User: The target is a DUF1653 domain-containing protein from a Candidatus Sungbacteria bacterium: MDKIKPGVYRHYKGREYDVYGEVTSSSNRDAASTFIIIYRPRYGDKKLTSRPKDEFLEKILVDDATVPRFIFVREFDDPCLISLAKFFTS

The starting design is a 91-residue minibinder: GRVYRVHQMTPDRIEAVEVPPGASPRDELDLESAARAVFRAFPEARRVFERERLRLRLARSESGLFLLLTRDGGRHIRNLFVLEPVEAAAQ

In silico complex, binder last:
């Protein structure tokens, strides 16, 4: 099973993001990916964003090492986020 | 008809409003019906949608139905709504 785990992730540059889960988009204009990841930074304006799942899971070359763009850090501990995340993973 | 609990996700919080059953006989929401339920629950969202010329997108997970108000070709999600069906107590 390759579903994205909801929780706090760390971007390879060090900043943290709340990742809620994956959804299928019903838009047929974008032929790239049927799954998108719904997430937001834990910093700044916390703007809600989507990114294709394959791009989210992509590995990045950093100083001759290949690292994940995002690494799971921990599960949500806020009850509101836990409840919300259940709609994405069932 | 079904009752839905519509959740709105904003940068600061998650809030929910229950929407009583509509006149629709359908068991499954489509884009138009989902938008109607969301805008009934959150009338300010309709104003934002129109003022900012956002686009509507219906999305799904294994157990969730989502209405997205999007900008910038879909990458920016201005508003996200979850439509949660609420089972009647007798069922």
């Amino acid at each position: 099973m390759d579903k994205i785990k909801p929780g706090v992730y760390r971007h390879y540059k060090g900043r943290e993001y709340d990742v809620y889960g994956e959804v299928t988009s019903s838009s047929n204009r974008d032929a790239a990916s049927t799954f998108i990841i719904i997430y937001r930074p834990r910093y700044g304006d916390k703007k809600l964003t989507s990114r294709p799942k394959d791009e989210f899971l992509e590995k990045i070359l950093v100083d001759d090492a290949t690292v994940p763009r995002f690494i799971f850090v921990r599960e949500f501990d806020d009850p509101c986020l836990i409840s919300l995340a259940k709609f994405f993973t069932s | 008809g079904r009752v839905y609990r519509v959740h709105q996700m904003t940068p600061d919080r998650i809030e929910a409003v229950e929407v009583p059953p509509g006149a629709s006989p359908r068991d499954e929401l489509d884009l138009e019906s989902a938008a109607r339920a969301v805008f009934r629950a959150f009338p300010e969202a309709r104003r934002v949608f129109e003022r900012e010329r956002l686009r509507l997108r219906l999305a799904r997970s294994e157990s969730g139905l989502f209405l997205l108000l999007t900008r910038d070709g879909g990458r920016h999600i201005r508003n996200l709504f979850v439509l949660e069906p609420v089972e009647a107590a007798a069922q």

What is the site like?

Reply: It includes the target's strand edges around T24 and L48, a hydrophobic patch with V23, L84, F87 and F88, and charged residues such as K3, R40 and K47. All structures and binding changes here are computed, not observed. Each trial is compared with the template, the best design so far.

User: Is L83I likely to make the binder stickier?

Reply: No, likely unchanged, so the template stays. Neither side chain at this strand 5 position keeps steady contact with the target.

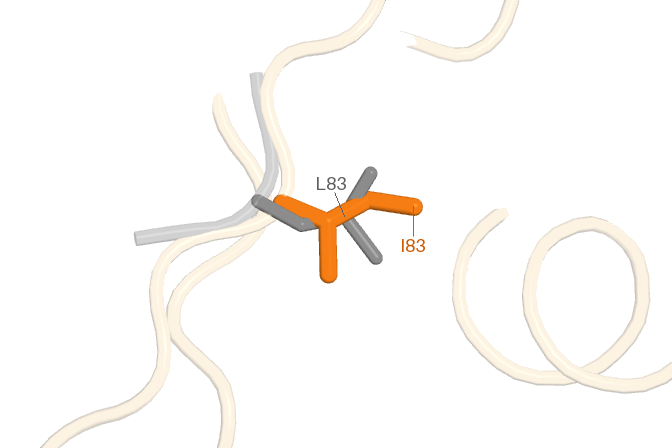
L83I has no target residue near enough to draw; close-ups show old side chains gray, new ones orange and target residues blue. Throughout, dashed lines are the polar contacts of just the one model drawn; the text follows the consensus of the predictions, so the two can differ.

User: How would P11L, R13G and A37V together change the interaction?

Reply: They would strengthen it, the predictions say, and this becomes the template. Loop residue 11 keeps its backbone hydrogen bond to target R40, while 13 in strand 2 and 37 in the helix make no steady target contact. The contacts don't explain the gain.

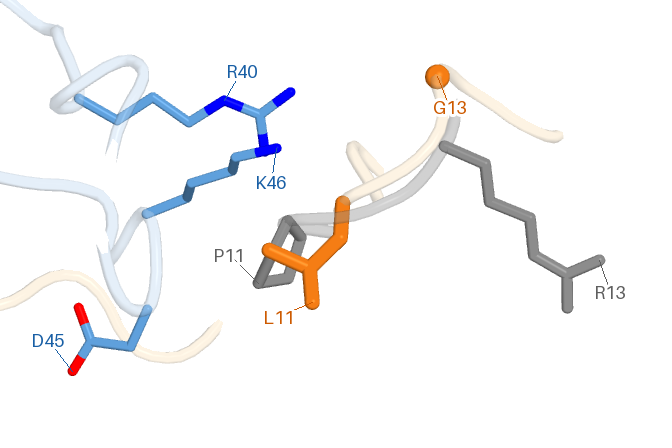
P11L and R13G, with target R40, D45 and K46.

User: With L11S and E84Q, does the binder gain or lose affinity?

Reply: Neither, as modelled, so both are dropped. S11 only grazes target R40, and Q84 in strand 5 loosens its contact with target F87. New contacts, including binder R57's hydrogen bond to target S27, may compensate.

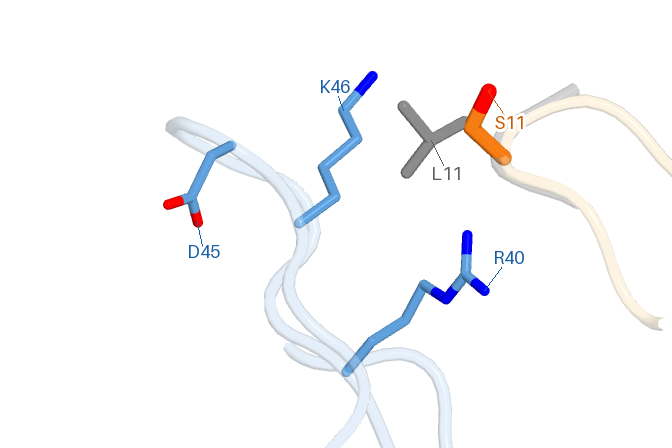
L11S, with target R40, D45 and K46.

User: True or false: H7V would cost some binding.

Reply: False; predicted binding is retained, and the template stays. Valine in strand 1 rests against target F87 as histidine does, suggesting the ring is dispensable.

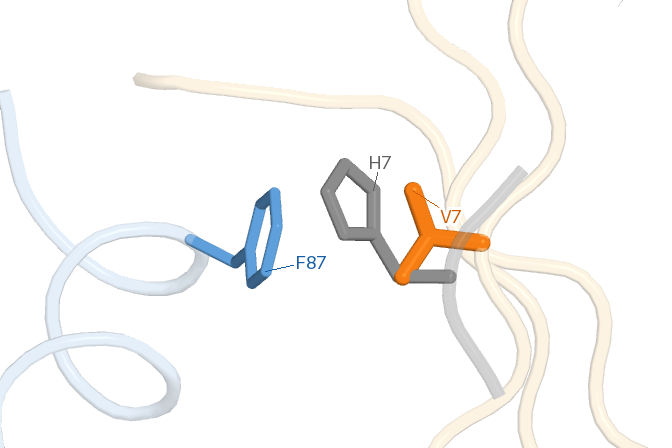
H7V, with target F87.

User: Is L11I likely to give a tighter grip?

Reply: No, likely the same, so leucine stays. Isoleucine loses the backbone bond to target R40 and just brushes R40 and D45, so that bond appears inessential.

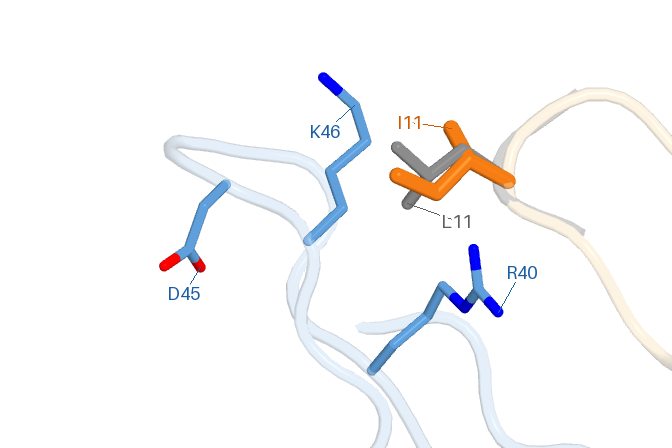
L11I, with target R40, D45 and K46.

User: What would T10E, R57P and E84I do to the interaction?

Reply: They are predicted to weaken it greatly and are discarded. In the template, T10's backbone bonds to target R40, R57 skims target S25 and I36, and E84 meets target F87. The variant has no reliable placement. Proline lacks a backbone NH and might distort strand 3, which pairs with the target, but no change is tested alone.

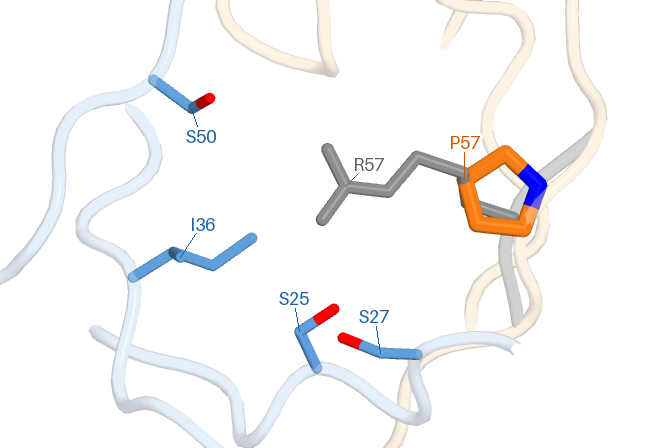
R57P, with target S25, S27, I36 and S50.

User: Do L58S, A59K and S63D raise or lower affinity?

Reply: They lower predicted affinity sharply, so the template stays. Its L58 pairs backbones with target S26, A59 sits against target V23, and loop residue S63 bonds to target T89's backbone. The variant's docking is too uncertain to read. A long, charged lysine may suit the spot beside V23 poorly, though any of the three could be responsible.

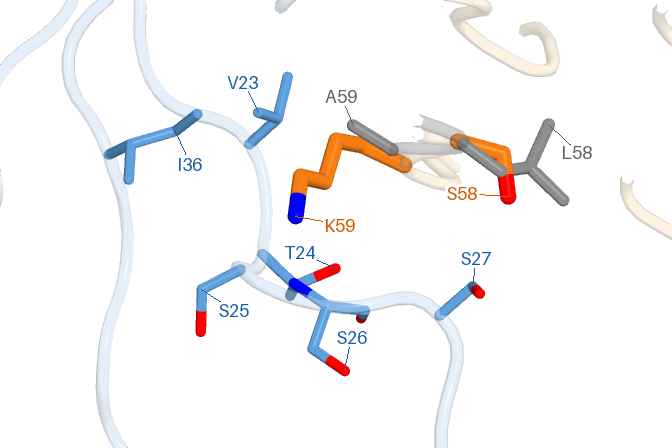
A59K and L58S, with target V23, T24, S25, S26, S27 and I36.

User: True or false: A16S with E84T would sacrifice binding.

Reply: False; predicted binding improves, and both carry forward. Position 16 in strand 2 has no steady target contact, and T84 still touches target F87. Binder L11 now leans on target R40 and binder S63 on F87, although binder T10 loses its R40 bond. Threonine favors strands and may steady this one, but the credit cannot be divided.

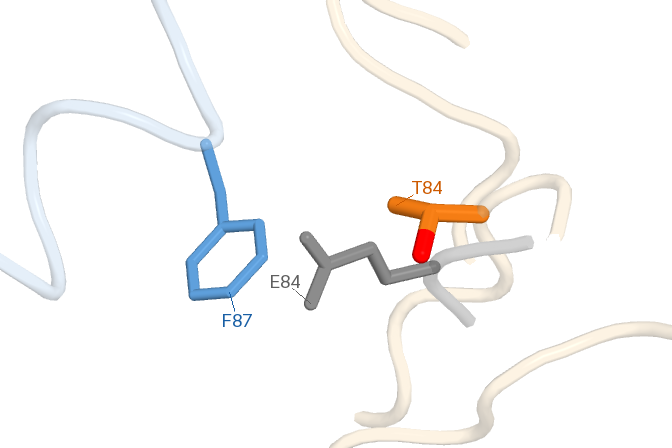
E84T, with target F87.

User: Is H76E likely to add stickiness?

Reply: No, likely no difference, and it is not kept. Glutamate in strand 5 keeps the contact with target K47 and adds a salt bridge, whose benefit may be offset by the cost of shedding water.

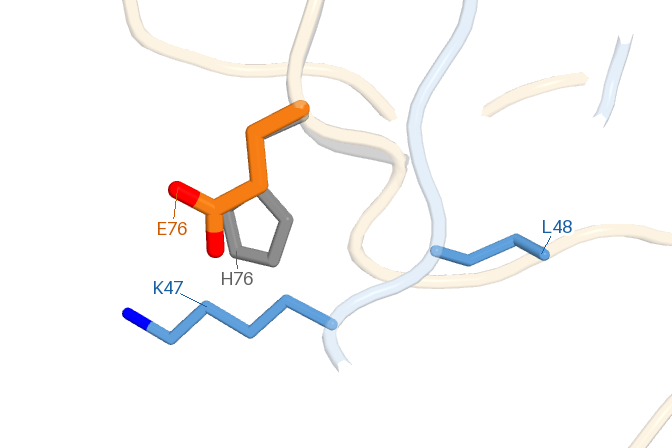
H76E, with target K47 and L48.

User: How would L11Q, E62N and S63N affect the interaction?

Reply: They likely wouldn't change it, so the template stands. Q11 has only glancing contacts around target R40. Loop residue 62 loses its salt bridge to target K3 and hydrogen bond to target S90, while N63 preserves serine's bonds to the target backbone at K86 and T89.

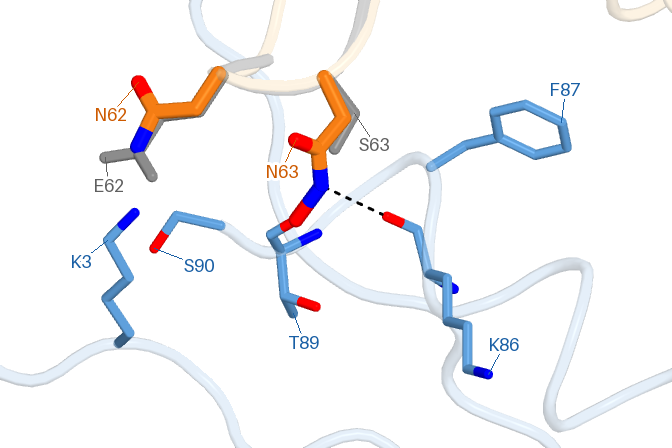
S63N and E62N, with target K3, K86, F87, T89 and S90.

User: Does E62Q alone gain or lose affinity?

Reply: Neither is predicted, so glutamate stays. Glutamine still touches target S90 but gives up the hydrogen bond and the K3 bridge, suggesting the charge contributes little.

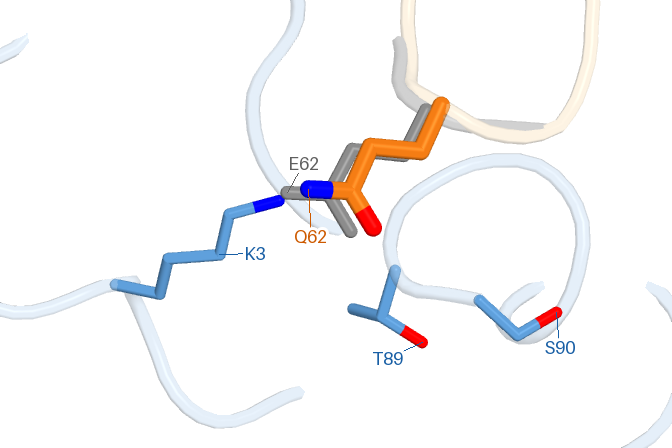
E62Q, with target K3, T89 and S90.

User: True or false: V82R would give up some binding.

Reply: False; it gains binding in the prediction and becomes the template. Arginine in strand 5 keeps valine's contact with target F87 and adds hydrogen bonds to the backbone of F87 and S90. Its long stem and hydrogen-donating tip plausibly suit the carbonyls at this helix end. Binder M9 also trades target L48 for F87 and F88.

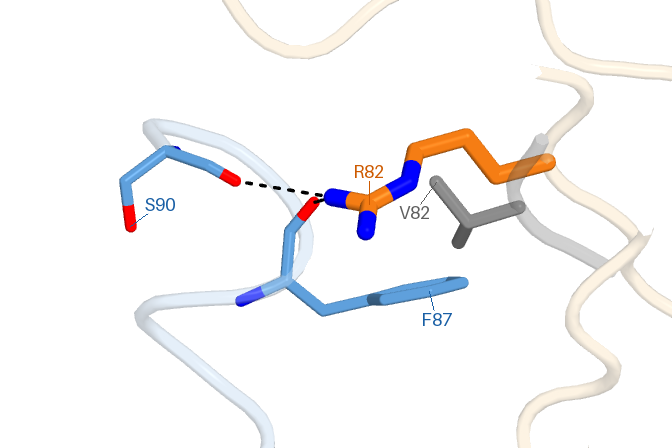
V82R, with target F87 and S90.

User: Is L80F likely to make the binder cling better?

Reply: No, likely less well, so leucine stays. Phenylalanine in strand 5 keeps the contacts with target L48, F87 and F88 and adds I38, while binder L11 loses target K46. The rigid ring may crowd a space that leucine already fills.

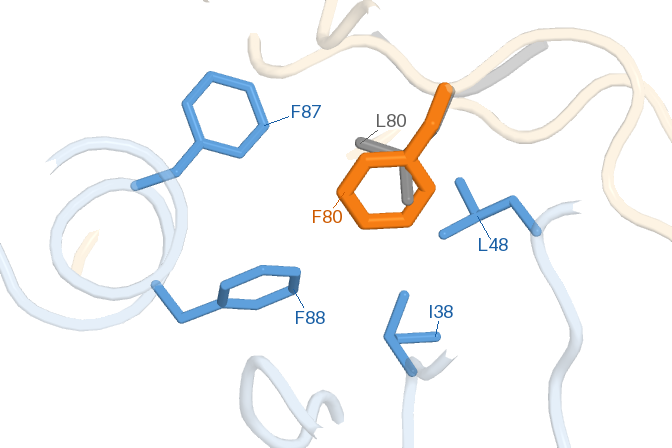
L80F, with target I38, L48, F87 and F88.

User: How would E62Y alter the interaction?

Reply: It is expected to weaken it and is dropped. Tyrosine makes no steady target contact, and binder S63 loses target F88. Since glutamine and asparagine are tolerated without the K3 bridge, bulk disturbing the loop is a likelier cause than lost charge.

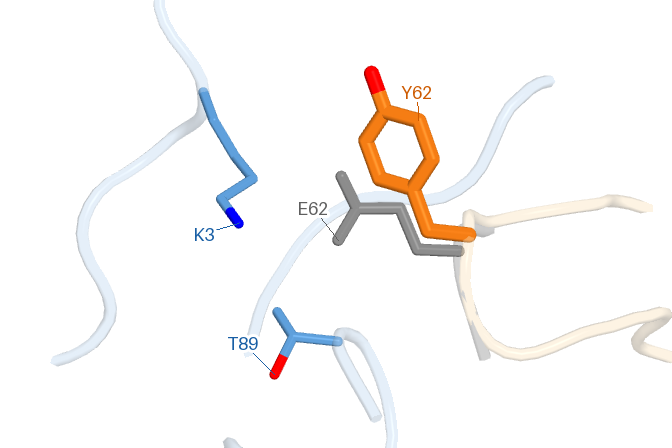
E62Y, with target K3 and T89.

User: Does affinity rise or fall with L58F?

Reply: Neither, by prediction, and the template stays. Strand 3 keeps its pairing with target S26 and adds a backbone bond to S25. These main-chain contacts seem to accommodate either side chain.

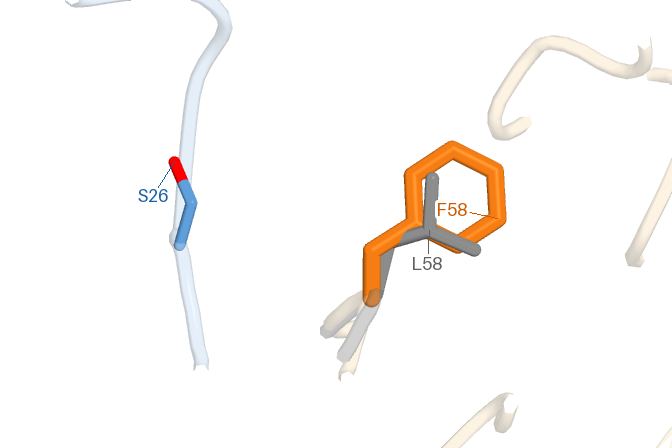
L58F, with target S26.

User: True or false: L11M with I14M would cost binding.

Reply: True, binding is predicted to fall, so neither is kept. M11 retains target R40 but loses K46; M14 in strand 2 retains target F87 but loses L84. Position 11 tolerates several substitutions, so losing isoleucine's branched shape at 14 is the likelier cause, though it isn't isolated.

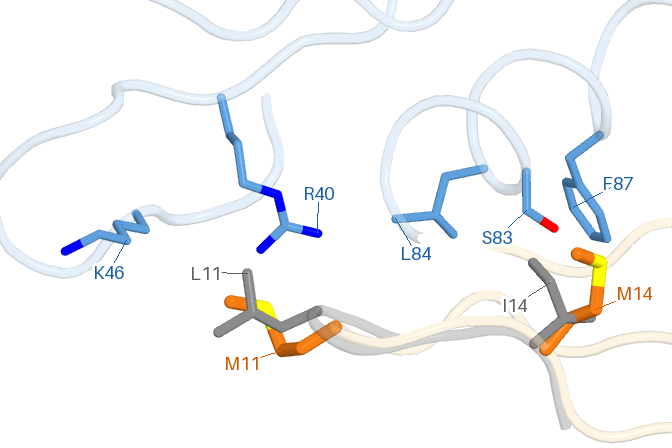
L11M and I14M, with target R40, K46, S83, L84 and F87.

User: Are L58F and R60E together likely to make it stickier?

Reply: No, likely unchanged, so the template holds. Strand 3 stays paired with target T24 and S26. F58 reaches target N28 and R29, and E60 forms a salt bridge with R29, but these possibly exposed contacts bring no evident benefit.

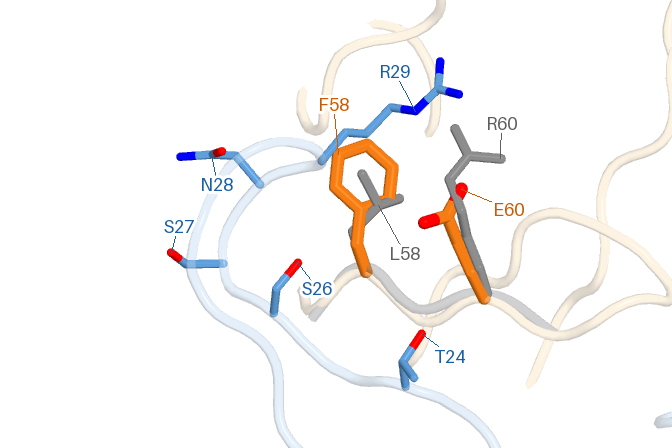
L58F and R60E, with target T24, S26, S27, N28 and R29.

User: Which design is best overall?

Reply: The one carrying P11L, R13G, A16S, A37V, V82R and E84T, predicted to bind far better than the start, with a confidently modelled interface: GRVYRVHQMTLDGIESVEVPPGASPRDELDLESAARVVFRAFPEARRVFERERLRLRLARSESGLFLLLTRDGGRHIRNLFRLTPVEAAAQ

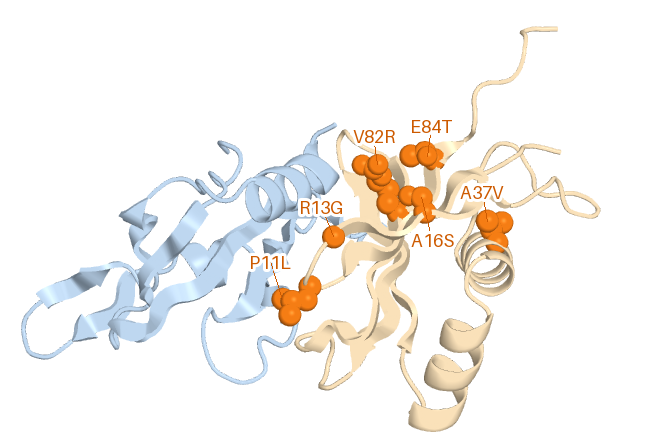
The final complex, with the target pale blue, the binder pale orange and side chains that differ from the start as orange spheres.

User: What does this target want from a binder?

Reply: The predictions favor backbone pairing along two edges: binder 58 and 60 with target S26 and T24, and binder 75 and 77 with target S50 and L48. Hydrophobic side chains cover the rest, with binder M9, I14, F66 and L80 around target F87, small A59 against target V23, and I77 against target I38 and L48. The clearest single gain is arginine at binder 82, which reaches the backbone at the target's helix end.

Binder 7 and 11 allow some variety, 62 suits a modest polar residue, and extra salt bridges bring no predicted gain. The predictions disfavor aromatic rings at 62 and 80 and, less certainly because they come with other changes, methionine at 14, proline at 57 and lysine at 59.